# Designing a minibinder against Cgi121

The target is Cgi121 from Candidatus Methanomassiliicoccus intestinalis, a subunit of the tRNA-modifying KEOPS complex. The binder is a helical miniprotein of 66 residues.

Target sequence: MSKVCVLGARGNFVIEELKGKLQEIGVLGLDPQMVCGKDHLLAAADCAQRAFATQHHICSTLAMETMLYASGERQIAKAAEKMSIKSPQEVALVIFDRDPQEVLTQLSLTLDDTLLEPSEEKMLRFGISQAELASVTASKKYDLVLEHVAFASLRNK

Starting binder: SEEDEEDAKAEARMNAAELRSLIEDILDIVRGYLRGELRPFVTERDLARLLRRARRAAARLIRLMQ

Here is the predicted structure of the unmutated complex.
């Protein structure tokens, strides 16, 4: 199984150019405002790797499969719209089988994991309602995103 | 399904604290499953059933809080 690294990063880039570079090297880049913690993306990546190992994947690459599960959406077009990089300065990265420092250097980015910190604002932006957040204690509220990842991973249900 | 009907009956008897505990227990299982720790013990069918339970329980709890 691939080793997965999830990190937040800052830079000053042209979004379309960064997307192209990411595609070339097989690294997933996402809008950090849609990322509710490292575990959100680690869980999505683990689901994607398992889907590839069992030949149950929907997408042609690990990066796209991970994005699909992380989004909680059923359609790849909606997942891409939701999760795509929106700021020319901030990105969340999911790196497969590569040295994270080498990737950051190659892309001229600086590590900043605070971009991945969960918050209620992010949860609401992601599509988790105020009422849903109120259904659990504070220590569990950020795990609600994992429910959405799980639903996405059960395509044949 | 018969499973869903039985689950819904059990949920209907729960107070707010019990519903919240159920939701949180299910979230712990979901985390363990997604990270691979619980896959030998939890099937995809089990997970799907638990997710449906969590969603119903959350909806009921929200109504009780109104």
């Amino acid at each position: 199984m691939s080793k997965v690294c999830v990190l937040g990063a800052r830079g000053n880039f042209v979004i379309e150019e960064l997307k192209g570079k990411l595609q070339e090297i097989g690294v997933l880049g996402l809008d950090p405002q849609m990322v509710c913690g490292k575990d959100h993306l680690l869980a999505a990546a683990d689901c994607a790797q398992r889907a590839f190992a069992t030949q149950h994947h929907i997408c042609s690459t690990l990066a796209m499969e991970t994005m699909l599960y992380a989004s909680g959406e059923r359609q790849i077009a909606k997942a891409a719209e939701k999760m795509s990089i929106k700021s020319p300065q901030e990105v969340a990265l999911v790196i497969f089988d590569r040295d994270p420092q080498e990737v950051l250097t190659q892309l001229s980015l600086t590590l900043d994991d605070t971009l991945l910190e969960p918050s209620e604002e992010k949860m609401l932006r992601f599509g988790i309602s105020q009422a849903e957040l109120a259904s659990v204690t504070a220590s569990k509220k950020y795990d609600l995103v994992l429910e959405h990842v799980a639903f996405a991973s059960l395509r044949n249900k | 399904s018969e499973e869903d009907e039985e689950d819904a009956k059990a949920e209907a008897r729960m107070n707010a604290a019990e519903l919240r505990s159920l939701i949180e227990d299910i979230l712990d299982i979901v985390r363990g499953y997604l990270r691979g720790e619980l896959r030998p013990f939890v099937t995809e069918r089990d997970l799907a059933r638990l997710l449906r339970r969590a969603r119903r329980a959350a909806a009921r709890l929200i109504r009780l809080m109104q």

The site is mostly helical and joins two stretches of the target, D39 to R50 and A131 to K157. Nonpolar side chains such as L144, L146, F151 and L154 lie among acidic ones (D39, D46, E132, D143, E147) and basic ones (R50, K140), with V136 and T137 in a loop. The binder meets this surface mainly with helices 2 and 4.

Every structure and outcome here is computed, and none is measured. Each design is compared with its parent, the best design up to that point, and all replacements are in the binder.

1. With L47F, predicted binding improves. The leucine, in helix 4, touches target L154, and the phenylalanine keeps that contact while also reaching A150. The larger ring probably covers this nonpolar patch more fully. F47 is carried forward.

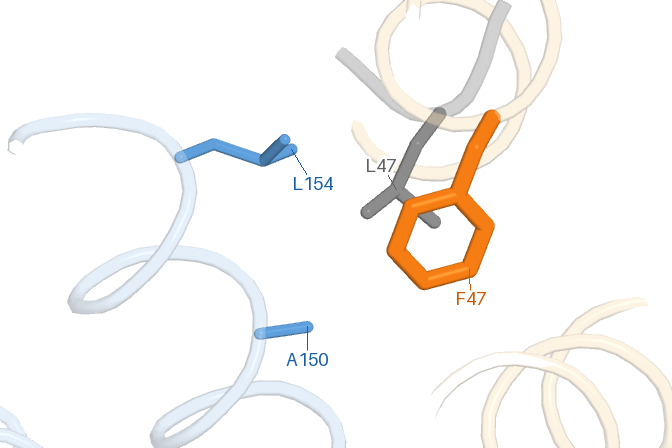
L47F beside target A150 and L154, with the old side chain in gray, the new one in orange and target residues in blue. The close-ups each come from a single predicted structure, whose polar contacts are dashed; the description keeps to bonds found in a majority of the models.

2. R35N/R55E appears strongly detrimental to predicted binding, and the model cannot place the binder reliably. In the parent, R35 in helix 2 forms salt bridges with target D39 and D46, while R55 in helix 4 pairs with target E132 and lies against F151. Removing one positive charge and reversing another plausibly suits these acidic partners poorly, though the two effects cannot be separated. The parent stays.

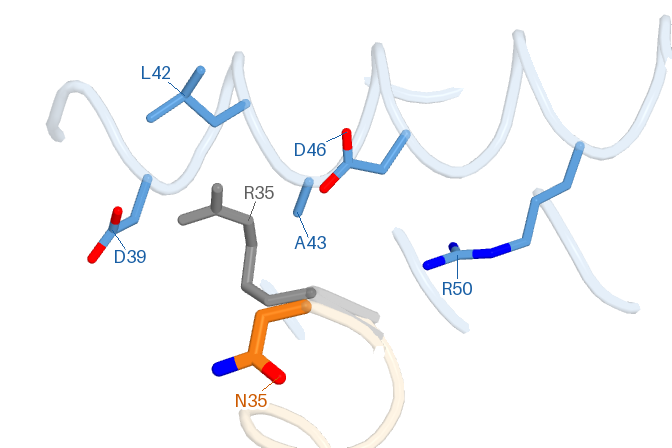
R35N, laid onto the parent's pose, with target D39, L42, A43, D46 and R50.

3. Per the model, binding after L51E falls far below the parent's. L51, in helix 4, rests against target A150, F151 and L154, and the variant has no dependable docked position. A carboxylate is costly to bury against such a greasy surface, and nearby target E147 may repel it too. Leucine is retained.

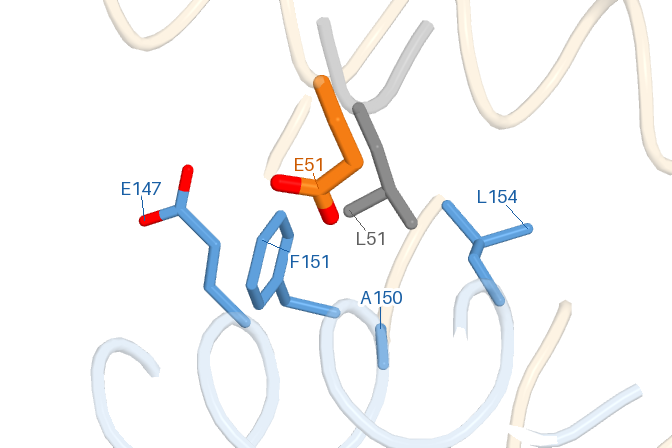
L51E with target E147, A150, F151 and L154.

4. With A16P, modelled binding improves. Neither residue makes a lasting target contact from this spot in helix 2, and the only contact change is that binder L51 loses touch with target L154. The contacts do not explain the gain. P16 joins F47 in the parent.

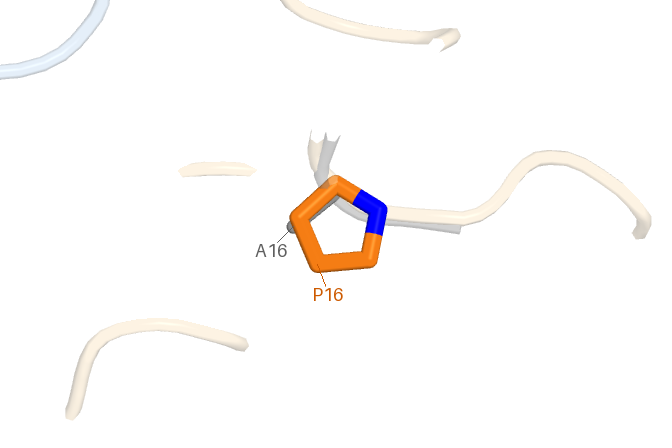
A16P, with no target residue close enough to be drawn.

5. L27D appears highly detrimental to binding in the prediction, which no longer settles on a pose. L27, in helix 2, lies against target D143 and L144. Aspartate offers less nonpolar bulk and would bring a negative charge close to D143, and either could matter. The replacement is dropped.

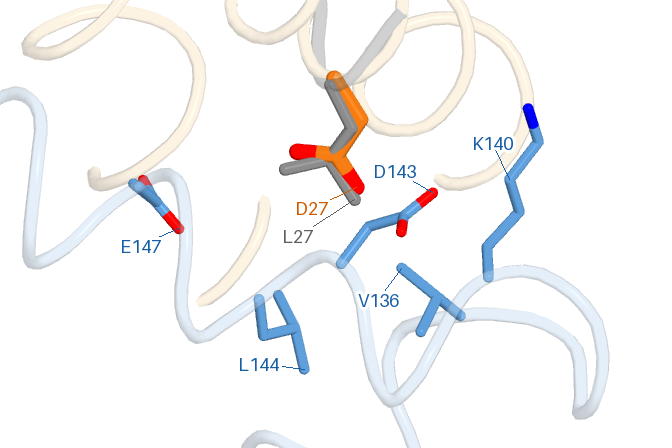
L27D, laid onto the parent's pose, with target V136, K140, D143, L144 and E147.

6. Computed binding after E24I moves sharply downward, leaving the binder's placement uncertain. E24, in helix 2, nestles against target V136, T137 and K140 and hydrogen-bonds to both the backbone and side chain of T137. Isoleucine cannot make those bonds, which suggests that they anchor the helix to the target loop. Glutamate stays.

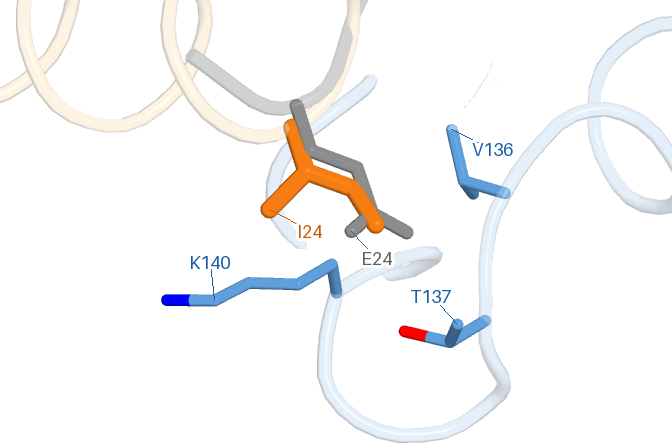
E24I with target V136, T137 and K140.

7. With D28W, predicted binding weakens. D28, in helix 2, forms a salt bridge with target K140, although it also sits near the like charge of D143. Tryptophan finds no stable contact, so the ion pair is apparently given up for nothing in return. The parent is unchanged.

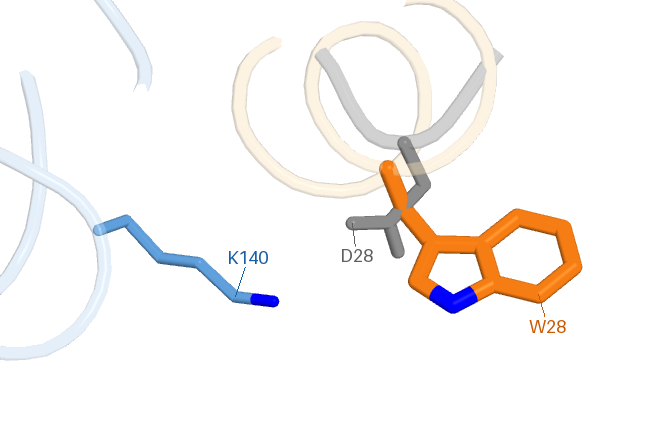
D28W beside target K140.

8. L27H/R39E appears detrimental to modelled binding. H27 keeps the leucine's contacts with target D143 and L144 and adds a hydrogen bond to E147. In helix 3, E39 turns a like-charge approach to target R50 into a salt bridge. Both look attractive locally, but binder I23 loses target V136, and binder R35 loses its bridge to target D39. Those losses may outweigh the gains, though neither replacement can be singled out. Neither is kept.

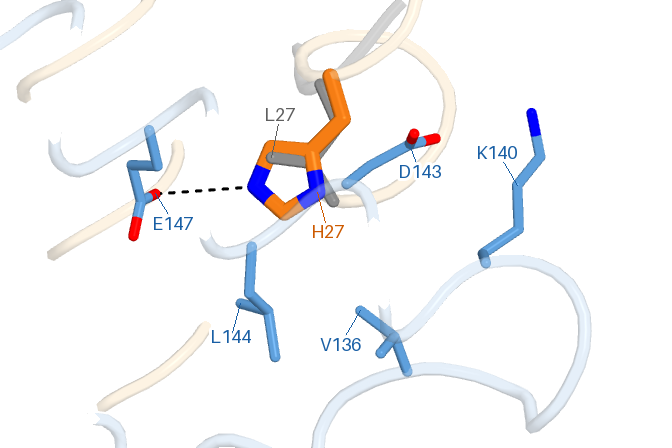
L27H with target V136, K140, D143, L144 and E147.

9. Per the model, binding after R35A moves downward. The arginine bridges target D39 and D46 and lies along L42 and A43, whereas alanine only grazes D46. Binder L34 also loses target C47 and V149, while binder L51 regains L154. Tested alone, R35 thus matters, probably both for its charge and for seating the end of helix 2. It is retained.

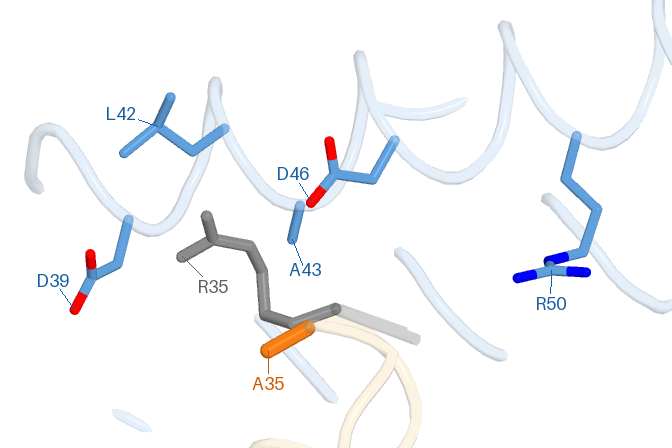
R35A with target D39, L42, A43, D46 and R50.

10. With R39Q, predicted binding holds about steady. Glutamine still touches target R50, now without the like charge. The backbone of binder Y33 gains a hydrogen bond to R50, but binder R20 loses its bonds to the backbone of target A134 and S135. Either these changes offset each other or the repulsion costs little. The parent keeps R39.

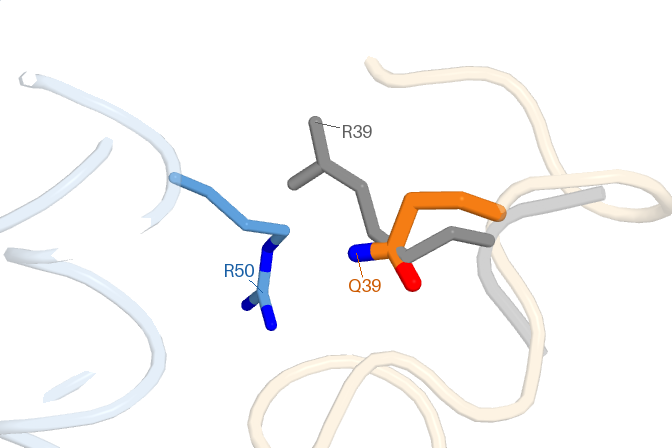
R39Q beside target R50.

11. L27A appears severely detrimental to computed binding, with no trustworthy arrangement of the complex. Alanine adds no charge, but is probably too short to fill the leucine's place against target D143 and L144. Since aspartate also loses the pose and histidine, alongside R39E, preserves it, side-chain bulk seems important here. L27 stays.

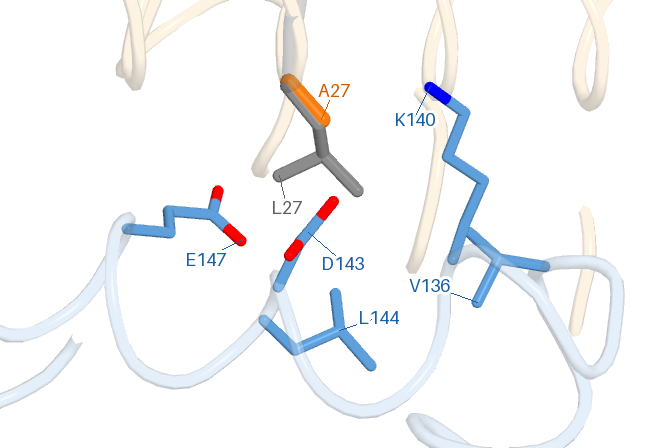
L27A, laid onto the parent's pose, with target V136, K140, D143, L144 and E147.

12. Relative to the parent, modelled binding after E24L/R31H drops steeply, and the docking becomes unreliable. Leucine, like isoleucine, cannot supply the hydrogen bonds from E24 to target T137. In helix 2, the shorter and mostly neutral histidine is also unlikely to reproduce the salt bridges from R31 to target D39 and D143. The result agrees with E24I, but the share of each replacement is unknown. Both are discarded.

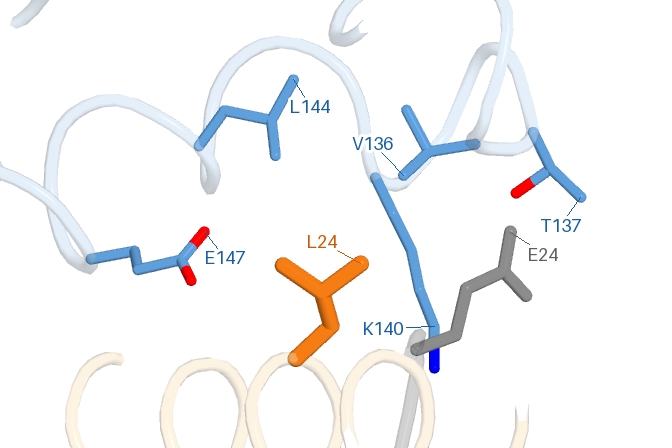
E24L with target V136, T137, K140, L144 and E147.

13. With L34F, predicted binding weakens. L34, late in helix 2, sits among target A43, C47, L146, V149 and A150, and its backbone hydrogen-bonds to R50. Phenylalanine loses V149 and that bond. Binder R31 and R35 also lose some of their hold on target D39 and L42, although binder R39 gains a bridge to target D46 and binder L51 reaches E147. The ring seems too large for the pocket and may shift the helix, so leucine remains.

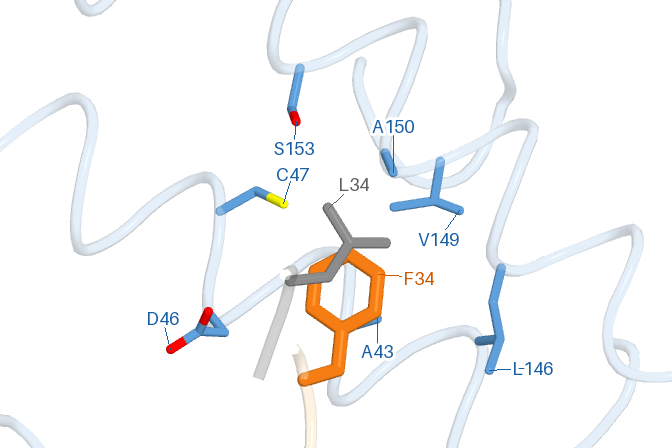
L34F with target A43, D46, C47, L146, V149, A150 and S153.

14. E44L/F47L appears strongly detrimental to predicted binding. Both helix 4 positions still touch target L154, but position 47 loses A150, and binder R39 moves away from target R50. Undoing the earlier L47F gain probably contributes, yet these modest contact changes do not account for so large a drop, and E44L is not tested alone. The parent stands.

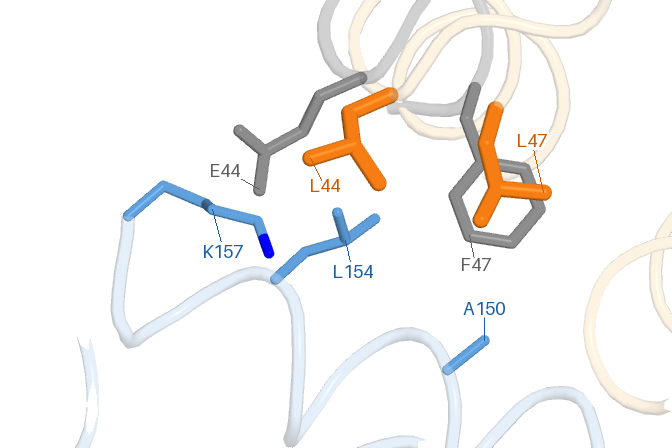
E44L/F47L with target A150, L154 and K157.

15. Per the model, binding after R31F moves downward. Phenylalanine preserves the arginine's contact with target D39 and L146 but forfeits the salt bridges to D39 and D143, and binder L34 loses target C47. Bulk alone seems insufficient between these aspartates. R31 is kept.

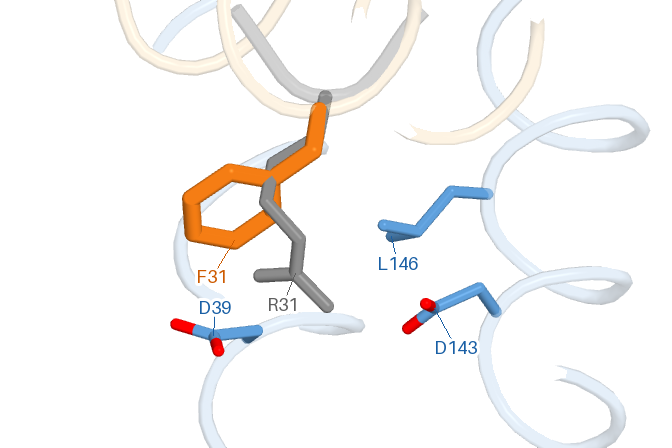
R31F with target D39, D143 and L146.

16. With G36Q, computed binding weakens greatly, and no convincing pose emerges. G36, in the loop after helix 2, only brushes target R50, so its contacts explain little. Glycine may permit a turn that glutamine strains, or there may be no room for a side chain. Glycine stays.

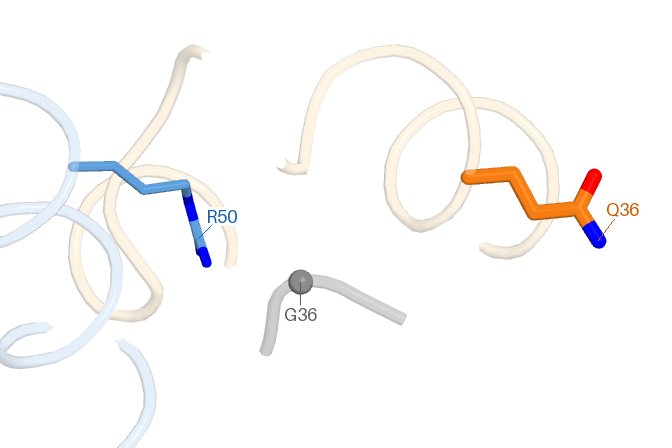
G36Q, laid onto the parent's pose, beside target R50.

17. A54S/A58K appears beneficial to predicted binding. In the parent, these helix 4 alanines merely skim target E147 and S135, respectively. S54 now hydrogen-bonds to E147, while K58 lies along target E132 and forms salt bridges with both E132 and E147. Giving these carboxylates partners is a plausible source of the gain, but neither replacement can be credited alone. Both are carried forward.

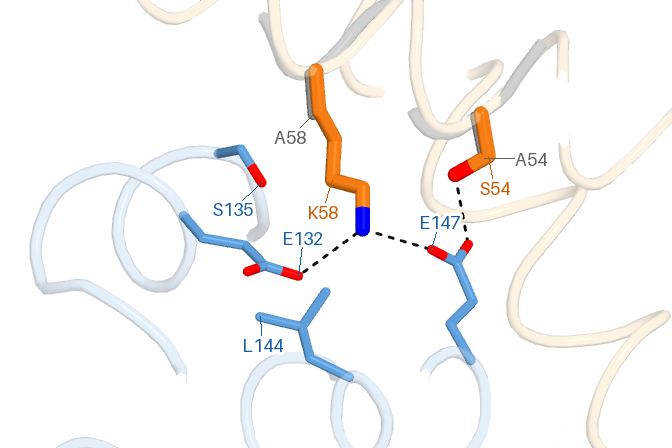
A54S/A58K with target E132, S135, L144 and E147.

The best design overall is A16P/L47F/A54S/A58K. It has a confidently modelled interface and is predicted to bind far better than the starting binder.

Final binder: SEEDEEDAKAEARMNPAELRSLIEDILDIVRGYLRGELRPFVTERDFARLLRRSRRAKARLIRLMQ

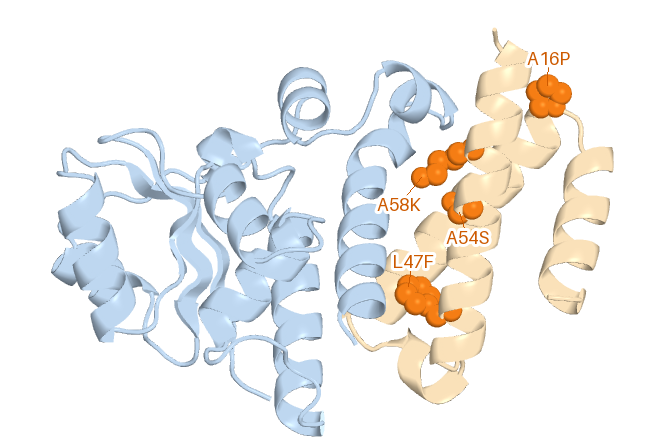
The final complex, with the target in pale blue, the binder in pale orange and the side chains that differ from the start as orange spheres.

The predictions favor a binder with well-fitted nonpolar side chains: leucine at 27 against target L144, leucine at 34 in the pocket around target C47 and V149, and F47 and L51 over target A150, F151 and L154. Size has to suit each spot, since phenylalanine helps at 47 but hurts at 34.

Around these, the predictions favor matched polar groups. Binder E24 hydrogen-bonds to the target loop at T137, and binder D28 pairs with target K140. Binder R31 and R35 answer target D39, D46 and D143, while S54 and K58, tested only together, engage target E132 and E147. Glycine is preferred to glutamine at binder position 36, proline at 16 helps for no visible reason, and 39 tolerates glutamine.

The changes to avoid, by these predictions, are acids at binder positions 27 and 51, a small side chain at 27, and nonpolar replacements for the charged residues at 24, 28, 31 and 35.